# Side-chain swaps in a minibinder for a bacterial enoyl reductase domain protein

The starting design is a 91-residue helical minibinder set against a bacterial enoyl reductase (ER) domain-containing protein.

Target: MKAAFFKEHGGAEKILYDDYRDPVPEATEVVVRVRACALNHVDMLLLDGRFPPPEGLPHVNGCEVTGTVEATGAAATGLSRGQRVIIFPGLACGHCEYCLRGERTVCVRYGYLGAHKDGGYAELVKAPAANILPLPDAISFEAGAALPLAMLTSWHALVAQAEVRPGQTVLVQAAGSGVGSAAIQIARLCGARVMTTVGSDDKIEFARSLGAEHVVNYRRQDFVDEAKKWTAKRGVDVVVEHIGGDTFERSVSALTRLGKLLTIGSHDTHWGRVDLRHLYSKNLRIIGTNLGTILELRTILDHVVEGRLRPVIDRAFPLKETGAAVQYVLDRKNKGKVLLLP

Starting design: MADVMEALDFSDIVEKFSELEESGIADSEDPAEKAGKLIKEVVEIVWKDDEEKLREFREENGIDLSEEELYEEVKEGIKYIWGNLVIQSNI

The two are predicted to dock like this:
Amino acid sequence: MKAAFFKEHGGAEKILYDDYRDPVPEATEVVVRVRACALNHVDMLLLDGRFPPPEGLPHVNGCEVTGTVEATGAAATGLSRGQRVIIFPGLACGHCEYCLRGERTVCVRYGYLGAHKDGGYAELVKAPAANILPLPDAISFEAGAALPLAMLTSWHALVAQAEVRPGQTVLVQAAGSGVGSAAIQIARLCGARVMTTVGSDDKIEFARSLGAEHVVNYRRQDFVDEAKKWTAKRGVDVVVEHIGGDTFERSVSALTRLGKLLTIGSHDTHWGRVDLRHLYSKNLRIIGTNLGTILELRTILDHVVEGRLRPVIDRAFPLKETGAAVQYVLDRKNKGKVLLLP
Amino acid sequence: MADVMEALDFSDIVEKFSELEESGIADSEDPAEKAGKLIKEVVEIVWKDDEEKLREFREENGIDLSEEELYEEVKEGIKYIWGNLVIQSNI
């Protein structure tokens, strides 16, 4: 089958579009005919070698896939050829202590489709039958392919980990990020009041359009001071943080009593300092989050059908133009998800 | 079933990656070369030069592999851990 793959690390010029081995499903696996696949920043890390693919080269990128069932392994039941599906990208072993506890995202062998295994930059991809969800007819293949990473991670953090309640106040760092734009929408859906940060004034209206009540340009204003003004000196109930460093430390100081900081990434630095007096004097919680569950992805699909959550899509490229699509994202030209259509 | 991946001390490996990154010992303008150097150095720290530690690792974890097989399994496990740290920090 045709795929976009690379045999050596480098830039977009290393991507080949050619014949590639057809996936052969194990008994509990499914082959999906790809209709849409989203690009992600991790795809660039695999391409340039910052993330060496565990199965080696050649490698097919693509973590976020929608398509139709092409074939099923002998033990893969409940799926029919031609059925519209979305693939949950998280791969768990099913037998380690954490899988047995039901905490699959911290499996000792946790992997991602399109990183640890060949992914959706192809006409066909295989995945475990357990990772396959029906895609509602109301959701296009394109819209569905924009959901499984940033939207799912933000959902798990805010809904499952922080348990955001109506009337709570939430600070979301970096509204323009994938996590930031998803987290604003999800916090609003939970009934929270939302403030967020931006790095430039031209992003203020974008952040408001997602449901942010208060938008702080952190180059002009101190977001801790603004959080306190906005909450009448109380502080916020929840912070969504994925930057690290000084932003992490200041995010902790913005929390009210019993507040929760959700740490879900470390874009600037993997270090963060904490004044422990904030923690023990306010009974704060700092909570790590890694992706989400397959049931949460199904719940997100229901909200997308009802118009309560929306993916942000820039444009689509034909699969044969994957090199151009990758370069478009490397040049930072995109405003939202970029898709490949086989 | 003795899985090398389950036997590796994840927290210790994460700490070693952080220490080596901050030291600059693996710095390179080529990202693939930098990642390869970091992985290699952590493998050497986990694996190298202490026959007693190697024997203890095999015995404590019930691993029945040749030295060459175990080296490759440790290398692949550390590469896997590195990849997970990179993807999680960049979601």

Everything said here about structures and binding comes from computed predictions rather than measurements.

The binder's third helix supplies most of the interface, running from the target's P54 and R109 toward its V42, F51 and Y112. The second helix lies along target residues 48 to 52, and the N-terminal loop reaches target V108 and R109. Each candidate alters the working design, the best one so far, and is compared with it.

## P31G + Y80M + G83Y

Problem: Binder P31 rests on target D48 and R50, and binder G83 grazes target F51. Binder Y80 packs against target P54, R109, Y110 and H116 and hydrogen-bonds to R109's backbone. What happens when all three change?

Solution: The calculation strongly disfavors the candidate and finds no reliable pose. Losing one ring and crowding in another could both contribute.

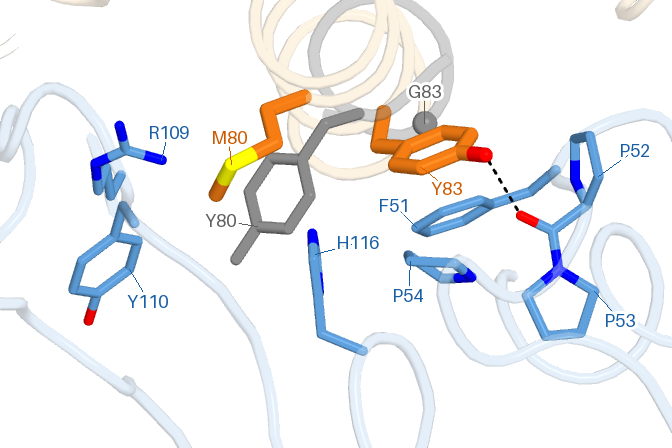
Y80M and G83Y near target F51, P54 and R109, with old side chains gray, new ones orange and target residues blue. Dashes in these pictures mark polar contacts in a single prediction; the text counts only contacts that most of the models share.

## I87E

Problem: Binder I87 sits against target V42, F51 and Y112. How does a charge fare there?

Solution: It ranks about level, so isoleucine stays. Glutamate keeps those neighbors and hydrogen-bonds to target Y112, perhaps offsetting the cost of burying a charge.

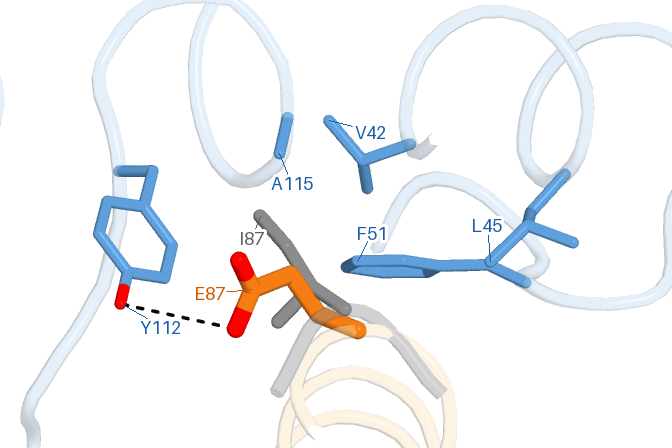
I87E beside target V42, F51 and Y112.

## E6D + V86R + Q88E

Problem: Binder E6, V86 and Q88 touch target V108, L45 and N290, respectively. What do these swaps do?

Solution: They are predicted to impair binding severely, leaving no trustworthy pose. Arginine may suit the nonpolar target L45 poorly, but no swap is tested alone.

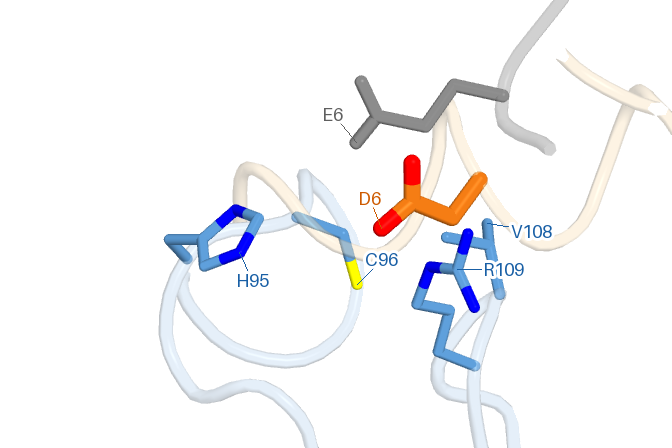
E6D, overlaid on the earlier pose, near target V108 and R109.

## N84Q + Q88D

Problem: Binder N84 hydrogen-bonds to target H116 and the Y110 backbone, while binder Q88 leans on target N290. What if the first lengthens and the second becomes a short acid?

Solution: The pair comes out far ahead in the prediction and enters the working design. Binder Q84 bonds to the backbone of target V108 and Y110, binder E76 gains a salt bridge to target R109, and binder D88 has no lasting contact. These changes do not clearly explain so large a gain.

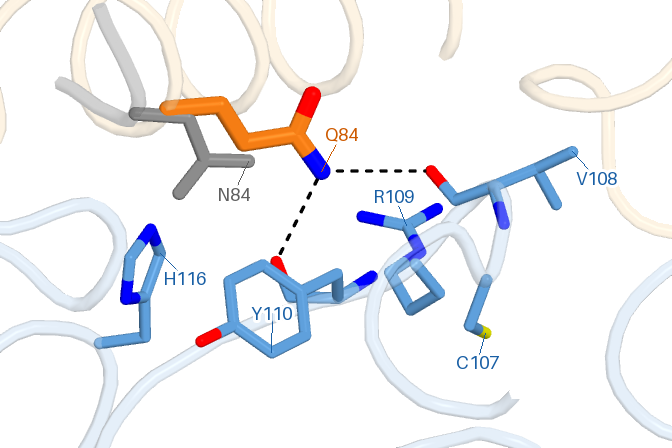
N84Q beside target V108, Y110 and H116.

## A32V + K79N

Problem: Binder A32 fits against target H9 and G49. Binder K79 lies along target P52 and P54, bonding to the P53 backbone. How do valine and asparagine compare?

Solution: The candidate ranks far lower. Binder V32 shifts to target D48 and G49, while binder N79 bonds to the P52 backbone but loses the proline packing. Extra bulk at 32 or shorter reach at 79 may unsettle the fit.

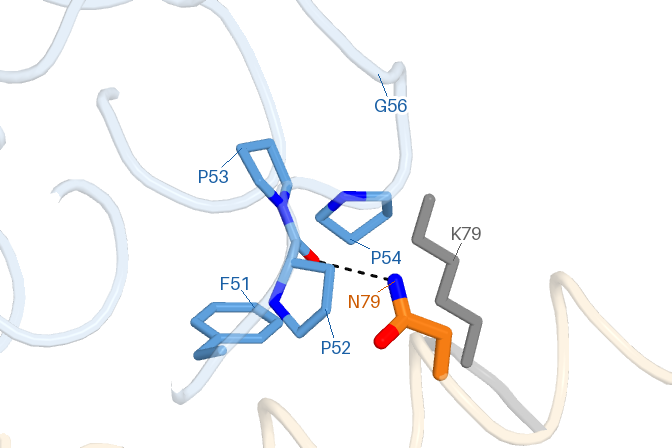
K79N near target P52, P53 and P54.

## E6Q + Y80E + N90Q

Problem: Binder E6 now only brushes target H95, C96 and V108. Binder Y80 keeps its broad contacts, and binder N90 touches target H41. What follows from these polar replacements?

Solution: They are expected to hurt badly. Binder Q90 hydrogen-bonds to target H41, and binder E80 forms a salt bridge with target R109, while binder E76 loses its own. The new pairing probably cannot replace the ring's packing, though the swaps are not separated.

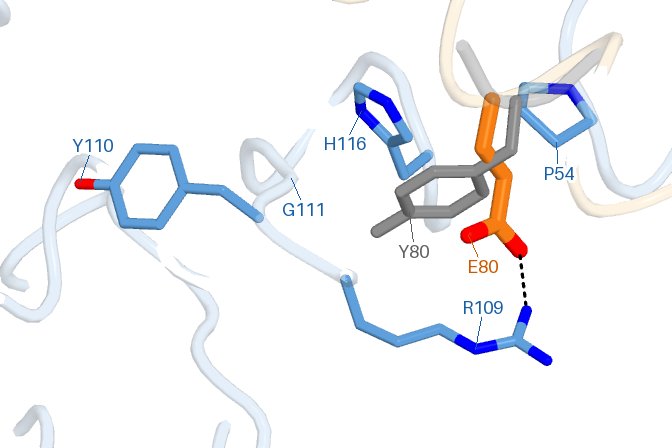
Y80E among target P54, R109 and H116.

## M1Y + Y80S + S89E

Problem: Binder M1 skims target H95, binder Y80 spans target P54 to H116, and binder S89 skims target G265 and S266. How does this combination fare?

Solution: It falls far behind in the prediction, with no dependable pose. Every candidate replacing binder Y80 ranks far lower, suggesting that the ring matters, although each carries other swaps.

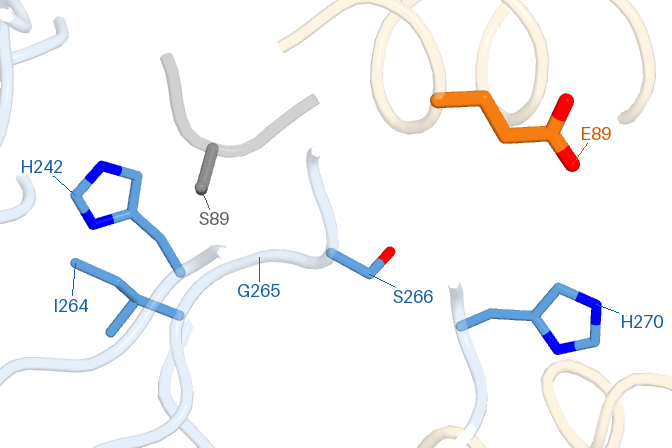
S89E, overlaid on the earlier pose, near target G265 and S266.

## S89A

Problem: Binder S89 has only glancing contact with target G265 and S266. What does removing its hydroxyl do?

Solution: This is predicted to improve binding, and the working design adopts it. Binder A89 forms a backbone-to-backbone hydrogen bond with target S266. Small, helix-favoring alanine plausibly helps the main chain settle there.

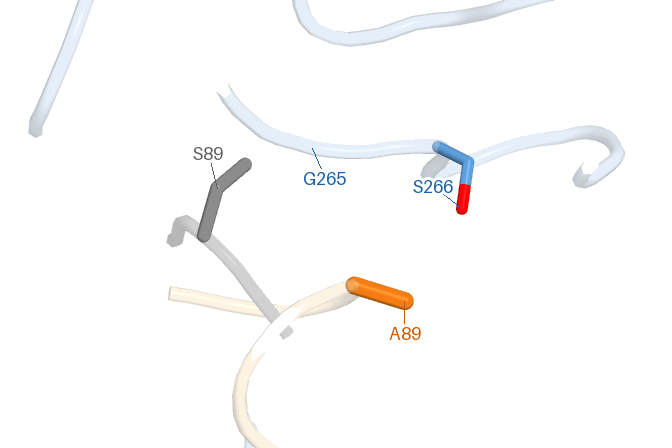
S89A beside target G265 and S266, with the old binder overlaid on the new pose.

## M1G

Problem: Binder M1 hardly reaches target H95. Does its side chain matter?

Solution: Glycine is heavily disfavored by the calculation, and no convincing pose emerges. So faint a contact does not explain the drop.

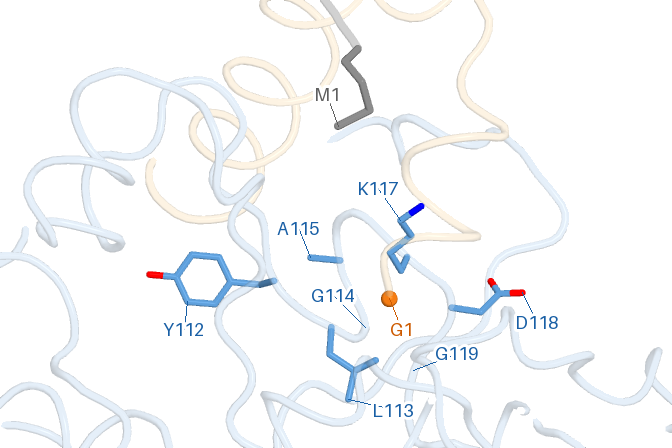
M1G, overlaid on the earlier pose, near target Y112, A115 and K117.

## I91Q

Problem: Binder I91 packs against target Y112 and T153. What does an amide do here?

Solution: The ranking hardly moves, and isoleucine remains. Glutamine hydrogen-bonds to target T153 and N290, and through its backbone to target H267, apparently an even trade for the nonpolar packing.

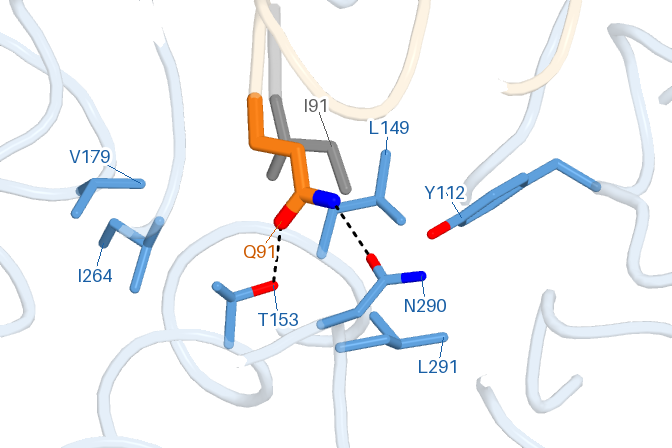
I91Q near target Y112, T153 and N290.

## I39T + G83S + I91E

Problem: Binder I39 touches target P52, binder G83 grazes target F51 and H116, and binder I91 meets target Y112 and T153. What if all become polar?

Solution: The candidate ranks much lower. Binder S83 bonds to target H116 and binder E91 moves to target H41, S177 and G178, but binder T39 and K79 both lose target P52. Weaker packing on that loop may outweigh the new bonds.

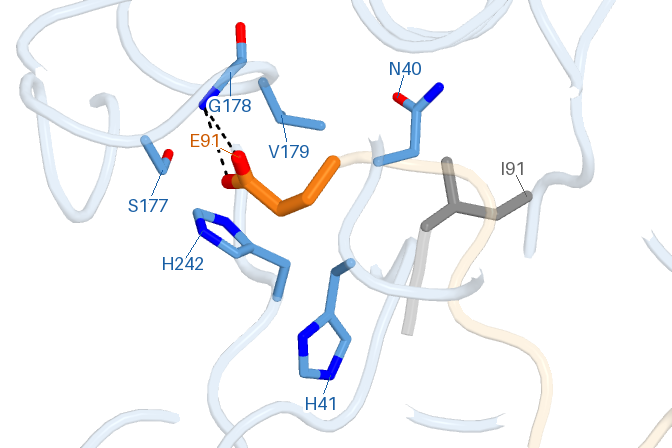
I91E near target H41, S177 and G178, with the old binder overlaid on the new pose.

## G83M + Q84V

Problem: Binder G83 lies near target F51 and H116, and binder Q84 bonds to the backbone of target V108 and Y110. How do nonpolar replacements fare?

Solution: The calculation puts them far behind. Binder M83 packs against target F51, P52 and P54, but binder A35 and K79 lose target P52, and binder V84 makes no stable contact. A side chain at 83 may displace its neighbors, and valine lacks the amide for side-chain hydrogen bonds.

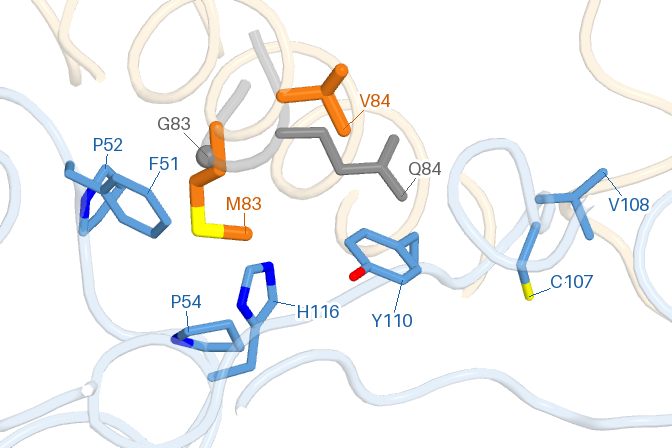
G83M and Q84V near target F51, P52 and Y110.

## K40D + E76L + I87F

Problem: Binder K40 has no persistent target contact, binder E76 brushes target P54, and binder I87 sits against target V42, F51 and Y112. What do these swaps bring?

Solution: The calculation favors them, and all three join the working design. Binder D40 remains out of contact, binder L76 packs on target P54, and binder F87 extends to target C63, A115 and L149. Binder E73 gains a salt bridge with target R109. Fuller nonpolar packing is a likely reason, though the credit cannot be divided.

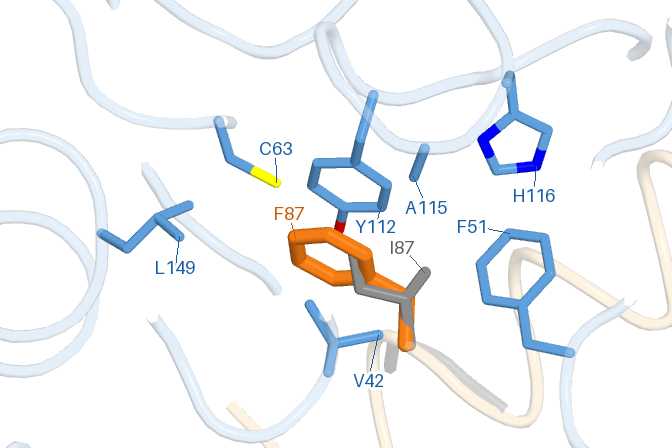
I87F among target V42, F51, C63, Y112, A115 and L149.

## N61Q

Problem: Binder N61 makes no regular contact with the target. Does lengthening it matter?

Solution: The prediction is essentially unchanged, so asparagine stays. Glutamine makes no steady contact either, presumably being too far away.

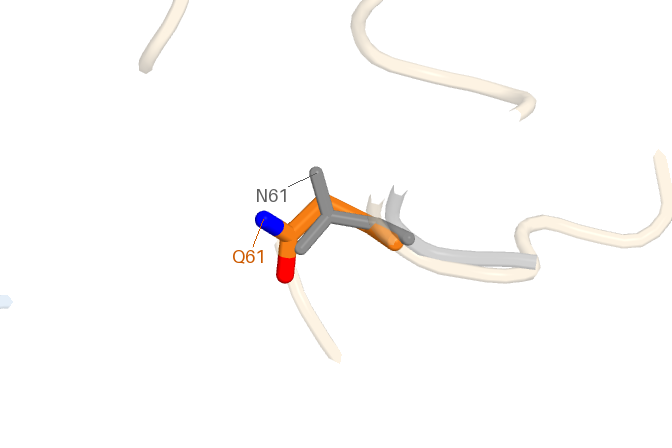
N61Q, with no target residue close enough to draw.

## Q84N

Problem: Binder Q84 now rests on target Y110. What does restoring asparagine do?

Solution: It ranks about the same, and glutamine is kept. Asparagine regains its bonds to target H116 and the Y110 backbone. Either amide seems to serve, hinting that Q88D mattered more in the earlier pair, although the background has since changed.

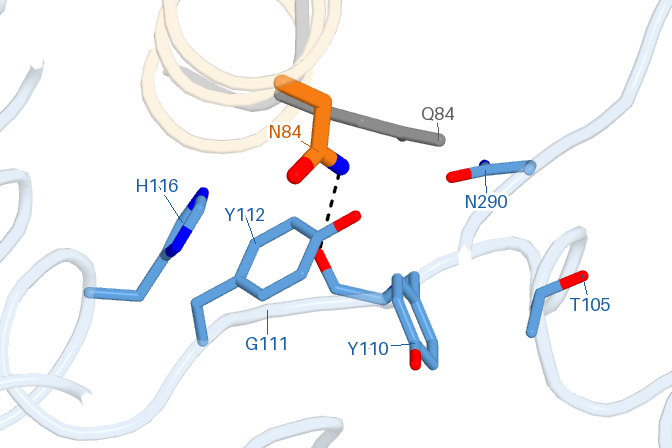
Q84N beside target Y110 and H116.

## What the predictions favor

The best design carries K40D + E76L + N84Q + I87F + Q88D + S89A and ranks far above the start, with a confidently predicted interface.

Final design: MADVMEALDFSDIVEKFSELEESGIADSEDPAEKAGKLIDEVVEIVWKDDEEKLREFREENGIDLSEEELYEEVKLGIKYIWGQLVFDANI

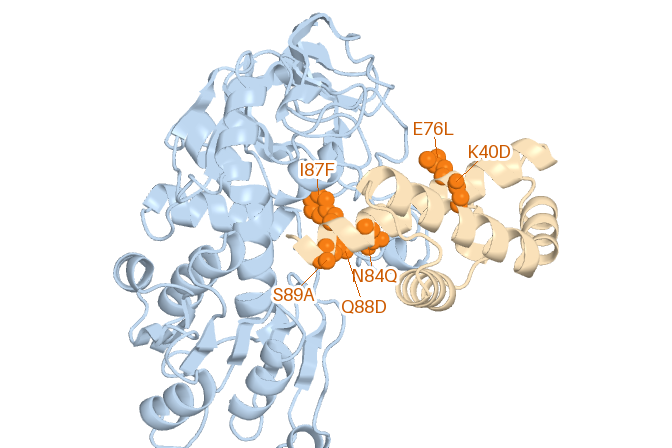
The final complex, with the target pale blue, the binder pale orange and side chains that differ from the start as orange spheres.

The predictions favor a third helix anchored by aromatic rings: binder Y80 against target P54, R109 and H116, and binder F87 in the largely nonpolar pocket around target V42, F51 and Y112. Binder A35, I39, L76 and K79 cover the target's proline-rich loop, V86 meets target L45, and the binder's acidic D3 and E73 pair with target R109.

Small residues suit binder positions 83 and 89, with glycine beside target F51 and alanine beside target S266. Binder position 84 accepts either amide, while D88 ends up hydrogen-bonded to target Y112 and N290. Binder position 91 tolerates isoleucine or glutamine.

The calculations argue against glycine at binder position 1. On the weaker evidence of combined swaps, they also discourage replacing binder Y80, enlarging binder G83, putting arginine at binder position 86, or giving up packing on target P52 for new polar contacts.